Interviewer: An isoleucine juts from a target loop, with binder side chains gathered around it. The target is a STAS/SEC14 domain-containing protein from Pseudomonadota.

Target sequence: MGAIFRITADPSTNMVRQYLAGFFEAVDVERFVAARNAAHERLTCGPNEHVTLVDVRDMKIQPQEIVQAFGAVLAGPRYRSRKLAFVFSQSLARMQLMRASQGRDARMFTDIKEAEAWLLAEDDAEGSIAA

Starting minibinder: MKIRKGKDRDKLREVFYNSLKNVEFPEGVNLPKLVEDLVDYAVKNPDTLIKLLGLTVVDENSYEIDPVLSEEQVKRLLPFLDATAAMIASF

A model of the two together, with the target as the first chain:
């Protein structure tokens, strides 16, 4: 039930994978941020040229102070990826509809394989569309 | 009914299910999973739930909750459920 997270970076595809599960405390948010920053050091692309997969299918409802802590850490542009894929459980479908067009190339998936395929698609830089 | 903090998952599951089963959720929402996530939250964070829903404290280890939440309690609960998803969109 405690926080579980894993962050990896693949320098051959410049994909950062983030998995989050369970209940986070403030110290877990700090550890997550440190791991995220360290993973980005493995990338071989320029700033903001990587792609990111965020798998939150197993993430629990968080207390307000944890929501605020994540928001504060994630607001900055430093680690924003060129393409962003979220993998959500169906209990978060409302979120999927509201966030699809936030001026970022970000998409919502319920299937991790579809998310990966979209992130890695190189059909063109201007109009990547999930297959 | 009386809920022991950190316990009584079956009672909480029944309350949340009966309180949410008639709510109009967006298509594709998995209500059983949502209810289980709420039960997990309520067990882990009873004092936050008490404050959110305005529940009556019985003693330092227990509180009262109605078998079906009021319309006002449900209205407070629904935006709270979306907060984690909204946070994640900030990645």
């Amino acid at each position: 039930m405690g926080a579980i997270f894993r962050i990896t970076a693949d320098p051959s595809t410049n994909m950062v994978r983030q998995y989050l599960a369970g209940f986070f405390e403030a110290v877990d948010v700090e550890r997550f941020v440190a791991a995220r920053n360290a993973a980005h050091e493995r990338l071989t692309c320029g700033p903001n040229e990587h792609v990111t997969l965020v798998d939150v299918r197993d993430m629990k409802i968080q207390p307000q102070e944890i929501v605020q802590a994540f928001g504060a850490v994630l607001a900055g542009p430093r680690y924003r990826s060129r393409k962003l894929a979220f993998v959500f459980s169906q209990s978060l479908a409302r979120m999927q509809l509201m966030r699809a067009s936030q001026g970022r190339d970000a998409r919502m998936f319920t299937d991790i394989k579809e998310a990966e395929a979209w992130l890695l698609a190189e059909d063109d830089a201007e109009g990547s569309i999930a297959a | 009914m009386k809920i022991r903090k950190g316990k009584d998952r079956d009672k909480l599951r029944e309350v949340f299910y009966n309180s949410l089963k008639n709510v109009e959720f967006p298509e594709g929402v998995n209500l059983p999973k949502l209810v289980e996530d709420l039960v997990d939250y309520a067990v882990k964070n009873p004092d936050t739930l008490i404050k959110l829903l305005g529940l009556t404290v019985v003693d330092e280890n227990s509180y009262e909750i109605d078998p079906v939440l009021s319309e006002e309690q449900v209205k407070r609960l629904l935006p709270f459920l979306d907060a984690t998803a909204a946070m994640i969109a900030s990645f």

How do they meet?

Designer: The binder's second and fourth helices share that isoleucine, Ile61, while its terminal Phe91 sits among hydrophobic target residues. All structures and outcomes here are computed, so rankings reflect predicted interfaces rather than measured affinities.

Interviewer: What does mutating the binder's valine 68 to aspartate do?

Designer: The score is essentially unchanged. Neither side chain holds a target contact from this loop. The baseline, our best design so far, changes only for a superior variant.

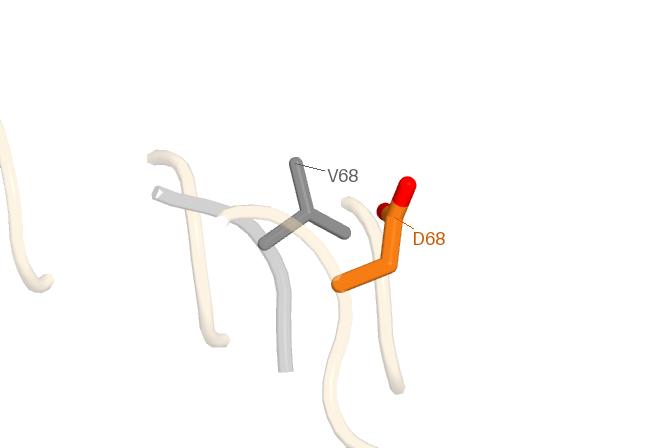
Valine 68 to aspartate, old side chain gray and new orange; target residues, otherwise blue, are too distant to appear. Dashes in these pictures mark polar contacts in a single prediction; the description keeps to bonds found in a majority of the models.

Interviewer: Alanine 86 to tryptophan?

Designer: It is predicted to weaken binding. This fourth-helix alanine grazes the target's Arg99, and with tryptophan the binder cannot be placed reliably. The rings may be too bulky here.

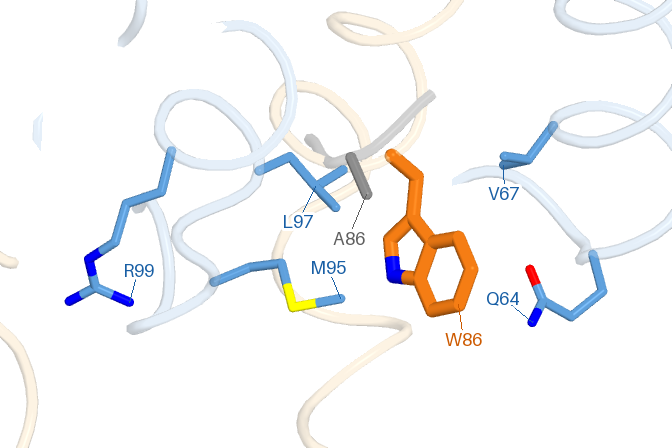
Alanine 86 to tryptophan, near target Met95, Leu97 and Arg99.

Interviewer: And methionine 87 to isoleucine, next door?

Designer: That variant is inferior by the score. Methionine lies against target Met59, Val67 and Phe70, whereas isoleucine leaves the docking uncertain. A flexible, unbranched chain probably fits this hydrophobic patch better.

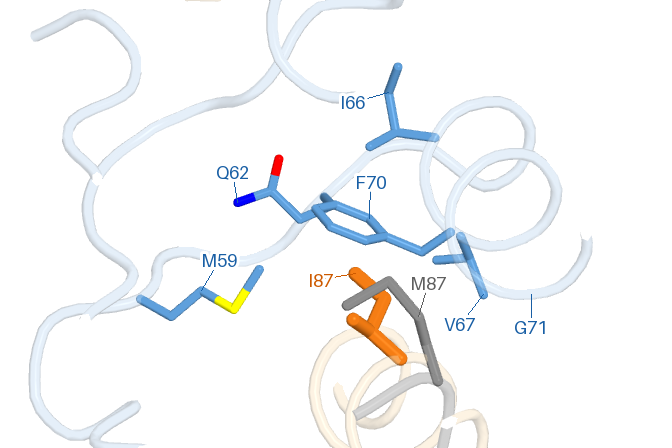
Methionine 87 to isoleucine, with target Met59, Val67 and Phe70.

Interviewer: Glutamate 27 to arginine, with leucine 81 to valine?

Designer: The pair ties with the baseline. Arginine, in a loop, only brushes target Arg94, and valine keeps leucine's fourth-helix contact with target Ile61.

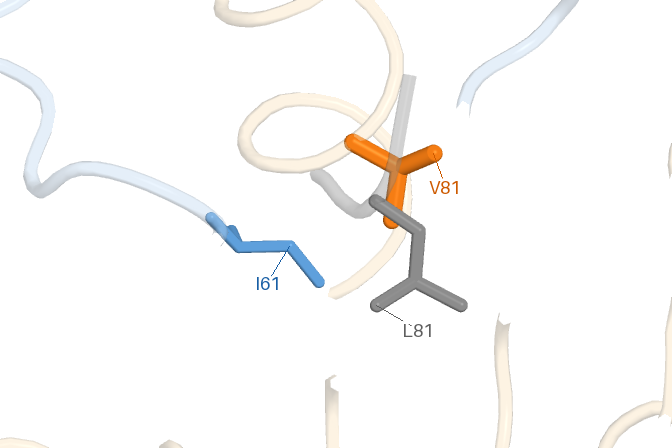
Leucine 81 to valine, beside target Ile61.

Interviewer: Lysine 44 to valine, in the second helix?

Designer: Predicted binding holds steady, although the binder's Met87 loses touch with target Met59. Both side chains meet target Phe23, suggesting that lysine's charge is dispensable.

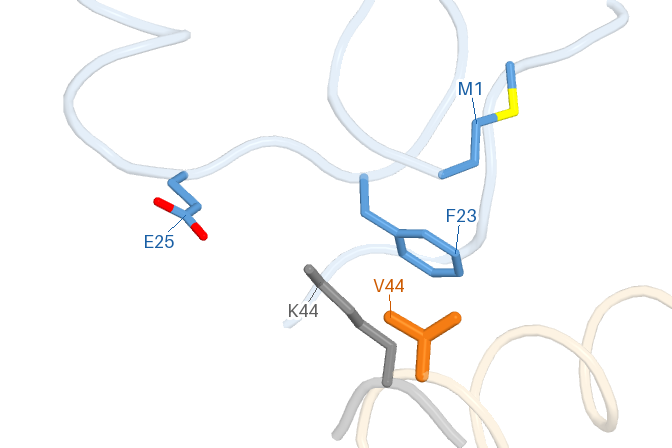
Lysine 44 to valine, near target Phe23 and Glu25.

Interviewer: What about aspartate 82 to glutamate plus methionine 87 to glutamate?

Designer: Together they are predicted to weaken binding, and no dependable complex emerges. The binder's Asp82 has no stable contact to lose, so a charge in Met87's hydrophobic seat is the likelier cause, though neither mutation is isolated.

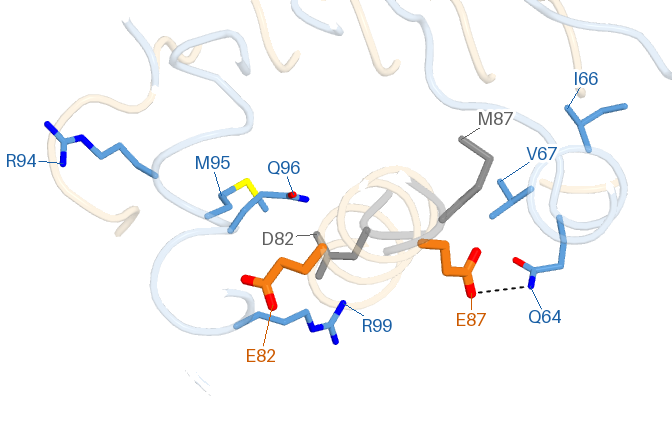
Aspartate 82 and methionine 87 to glutamate, with target Val67, Gln96 and Arg99.

Interviewer: Aspartate 40 to tyrosine?

Designer: By the score, it is inferior. This second-helix aspartate touches target Phe23 and forms a salt bridge with target Lys60. Tyrosine cannot supply that charge, which may explain its unsettled docking.

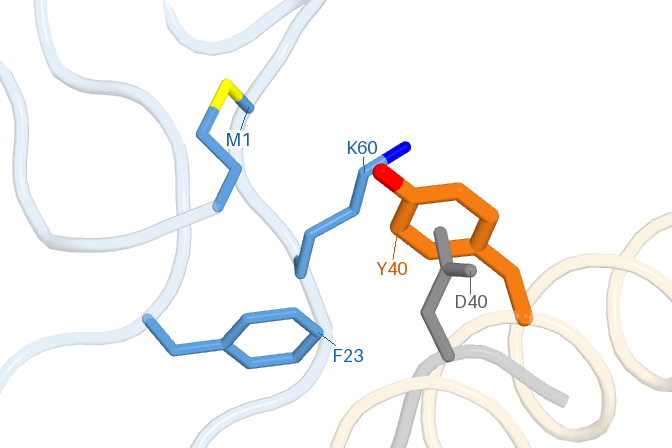
Aspartate 40 to tyrosine, with target Phe23 and Lys60.

Interviewer: Threonine 84 to arginine?

Designer: Binding is predicted to weaken. From the fourth helix, threonine hydrogen-bonds to the backbone of target Gln62. Arginine yields no trustworthy arrangement, perhaps because a long, charged chain fits poorly against that loop.

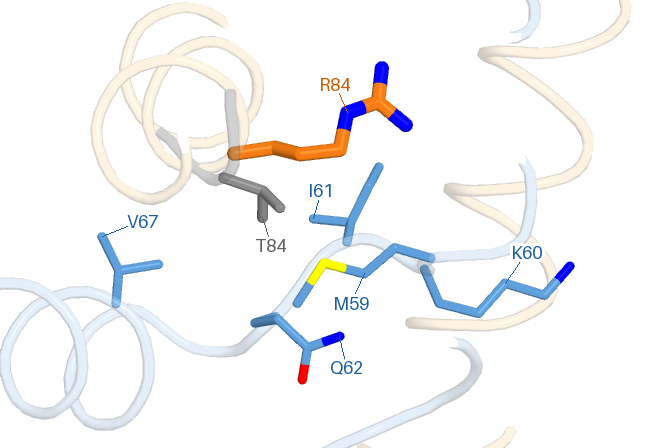
Threonine 84 to arginine, near target Lys60, Ile61 and Gln62.

Interviewer: Asparagine 30 to arginine?

Designer: This variant scores about level. The loop asparagine skims target Gln90 and Ser91, and arginine skims only the serine. The binder's Tyr41 also leaves target Phe23, without evident cost.

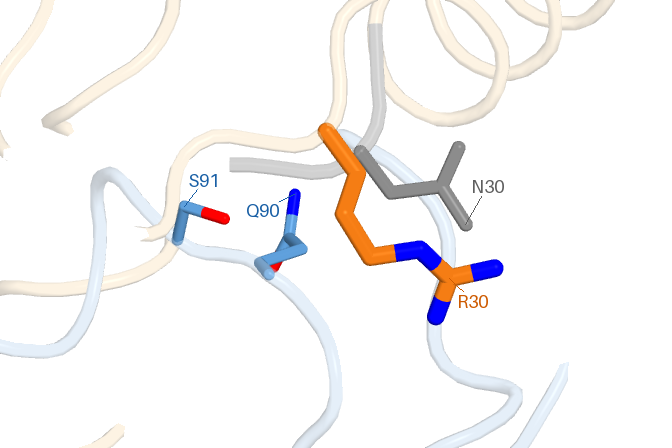
Asparagine 30 to arginine, beside target Gln90 and Ser91.

Interviewer: Tyrosine 41 to phenylalanine?

Designer: It is predicted to strengthen binding and joins the baseline. The second-helix ring gives up target Phe23 but stays on Ile61 and Pro63, nonpolar partners that may suit a ring without a hydroxyl. Elsewhere, the binder's Ala89 gains a backbone hydrogen bond to target Arg104.

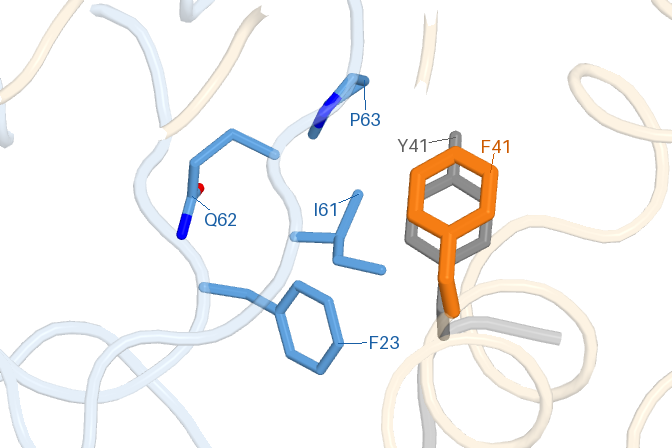
Tyrosine 41 to phenylalanine, with target Phe23, Ile61 and Pro63.

Interviewer: From there, asparagine 22 to aspartate?

Designer: The score hardly moves. This loop position makes no lasting contact either way, though the binder's Lys33 now meets target Ser91.

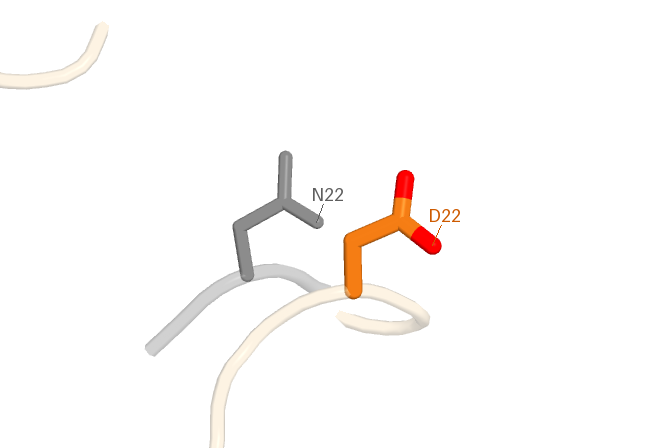
Asparagine 22 to aspartate, with no target residue near enough to draw.

Interviewer: Glutamate 27 to isoleucine, together with alanine 86 to glutamate?

Designer: Predicted binding is much the same. Binder position 27 stays free of the target. At 86, glutamate trades alanine's faint touch on target Gln96 for contact with Ala100, so something larger than alanine can fit.

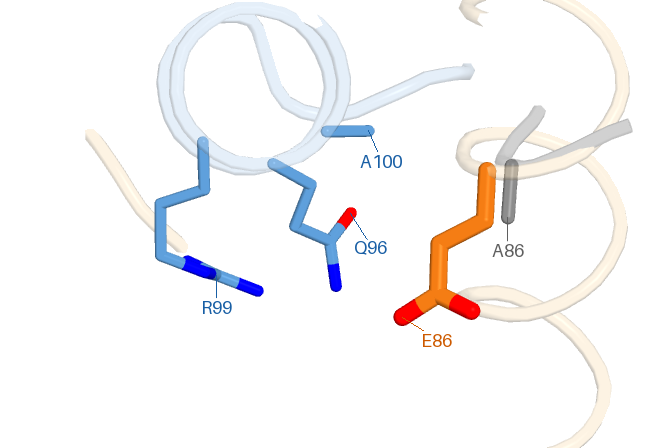
Alanine 86 to glutamate, near target Gln96, Arg99 and Ala100.

Interviewer: And glutamate 27 to isoleucine alone?

Designer: Another tie by the score. Neither residue engages the target, although the binder's Asp37 adds a hydrogen bond to target Gln90. This suggests that the preceding pair hides no large opposing effects.

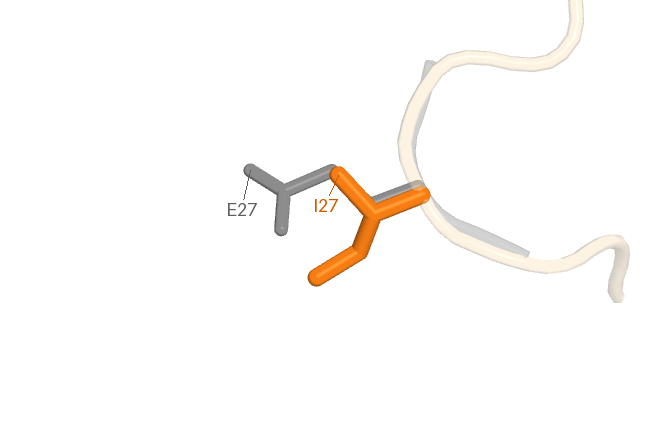
Glutamate 27 to isoleucine, the old binder overlaid on the new pose, with no target residue in range.

Interviewer: Phenylalanine 41 to glutamine and alanine 85 to glutamine?

Designer: That variant is far inferior by the score, with no credible placement. In the baseline, the ring covers target Ile61 and Pro63, and the fourth-helix alanine meets target Ala93. Lost nonpolar contact, crowding at 85, or both could be responsible.

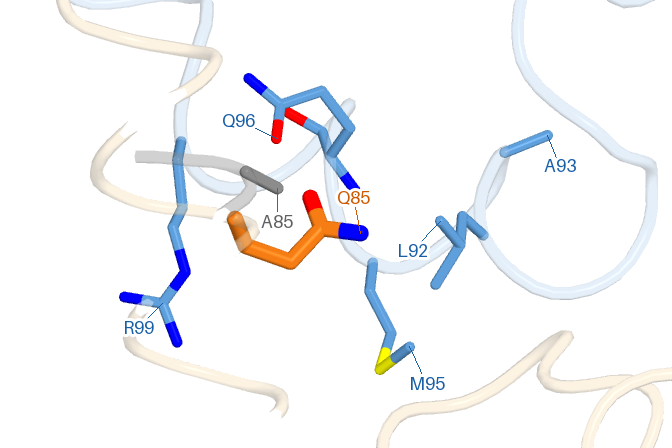
Alanine 85 to glutamine, among target Leu92, Ala93 and Gln96.

Interviewer: Threonine 48 to serine, with alanine 86 to threonine?

Designer: The combination is superior by the score, and both mutations carry forward. Serine, in the third helix, lightly touches target Pro63, where threonine has no firm contact. The new Thr86 turns a glancing approach to target Gln96 into a hydrogen bond, and the binder's Ala85 reaches target Leu97. That bond plausibly helps, but neither mutation can take sole credit.

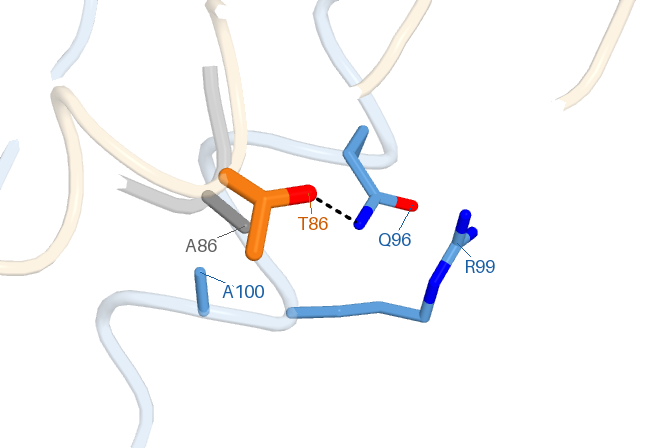
Alanine 86 to threonine, with target Gln96, Arg99 and Ala100.

Interviewer: Isoleucine 88 to valine?

Designer: It leaves predicted binding about even. This fourth-helix isoleucine rests on target Val56, Phe86 and Leu97, and valine on target Phe86 and Phe88. The binder's Ala85 and Phe91 lose target Leu97 and Phe70, respectively, yet the smaller hydrophobic chain apparently suffices.

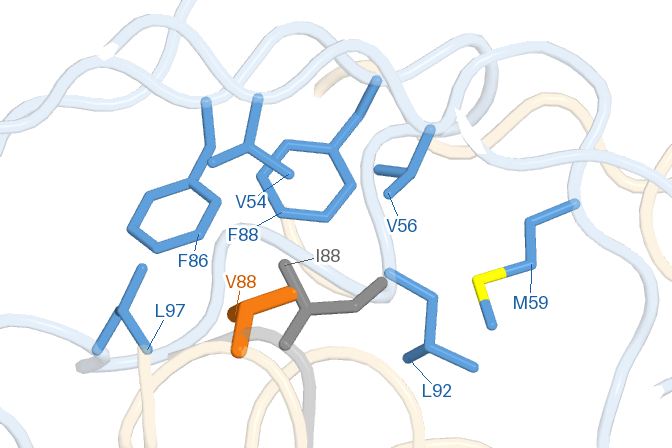
Isoleucine 88 to valine, among target Val56, Phe86, Phe88 and Leu97.

Interviewer: Threonine 84 to asparagine?

Designer: This mutation is predicted to strengthen binding greatly and enters the baseline. By now, threonine only grazes target Ile61, Gln62 and Val67. Asparagine settles against Ile61 and restores the hydrogen bond to Gln62's backbone, probably because its neutral amide adds reach without arginine's bulk and charge. The binder's Phe80 and Ala89 also gain contacts with target Gln62 and Ser101, respectively, and its Phe91 forms a backbone hydrogen bond to target Gln18, while its Ala85 leaves target Leu97.

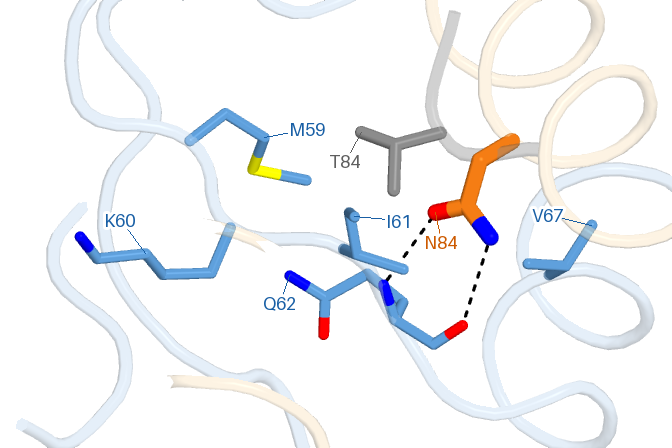
Threonine 84 to asparagine, with target Ile61, Gln62 and Val67.

Interviewer: Valine 29 to phenylalanine, plus asparagine 84 to glutamine?

Designer: The score is comparable, so the baseline stands. Glutamine preserves the contact with target Ile61 and the bond to Gln62. In the binder's loop, phenylalanine exchanges valine's contact with target Ala93 for Gln90, Ser91 and Leu92. Losses elsewhere, including the binder's Phe80 leaving target Gln62 and Pro63, may offset any gain.

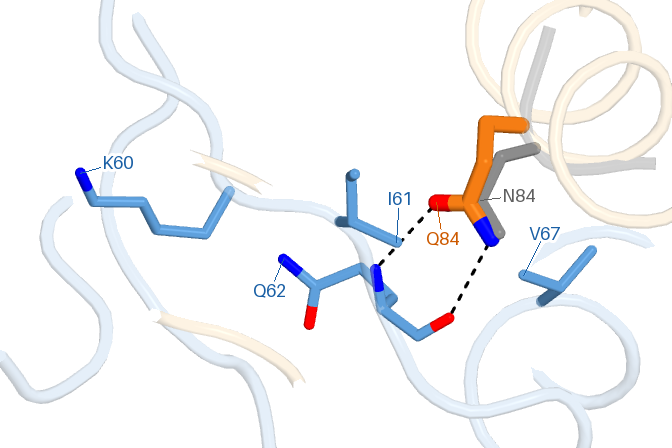
Asparagine 84 to glutamine, beside target Ile61 and Gln62.

Interviewer: Which design comes out best overall?

Designer: The one carrying tyrosine 41 to phenylalanine, threonine 48 to serine, threonine 84 to asparagine and alanine 86 to threonine. It is far superior to the start by the score, with a confidently predicted interface.

Its sequence: MKIRKGKDRDKLREVFYNSLKNVEFPEGVNLPKLVEDLVDFAVKNPDSLIKLLGLTVVDENSYEIDPVLSEEQVKRLLPFLDANATMIASF

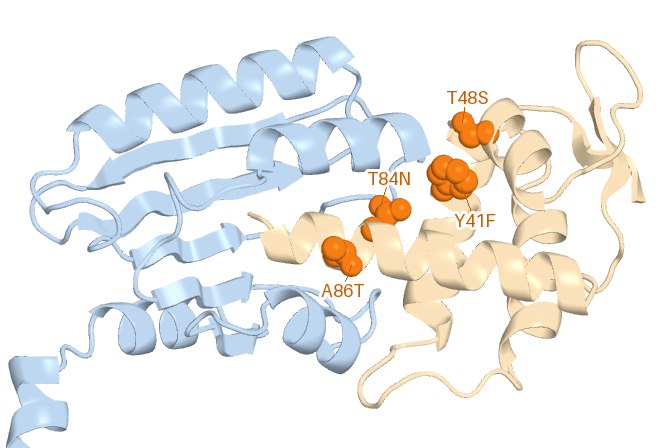
The final complex, target pale blue and binder pale orange, with mutated side chains as orange spheres.

Interviewer: What does this target want from a binder?

Designer: The predictions favor surrounding the target's Ile61 loop: phenylalanine at binder position 41 for nonpolar contact, a neutral amide at 84 for the backbone of target Gln62, and aspartate at 40 opposite target Lys60.

Along the binder's fourth helix, they favor methionine at 87 and isoleucine or valine at 88. The terminal Phe91 occupies a hydrophobic pocket, though no variant tests it. Threonine at 86 is favored alongside serine at 48, but in the final model it rests on target Ala100, and the binder's Asp82 bonds to target Gln96 instead.

They disfavor tryptophan at 86, arginine at 84, tyrosine at 40 and isoleucine at 87. Paired mutations also caution against a charge at 87 and against glutamines at both 41 and 85. The mutations in the binder's loops make little predicted difference.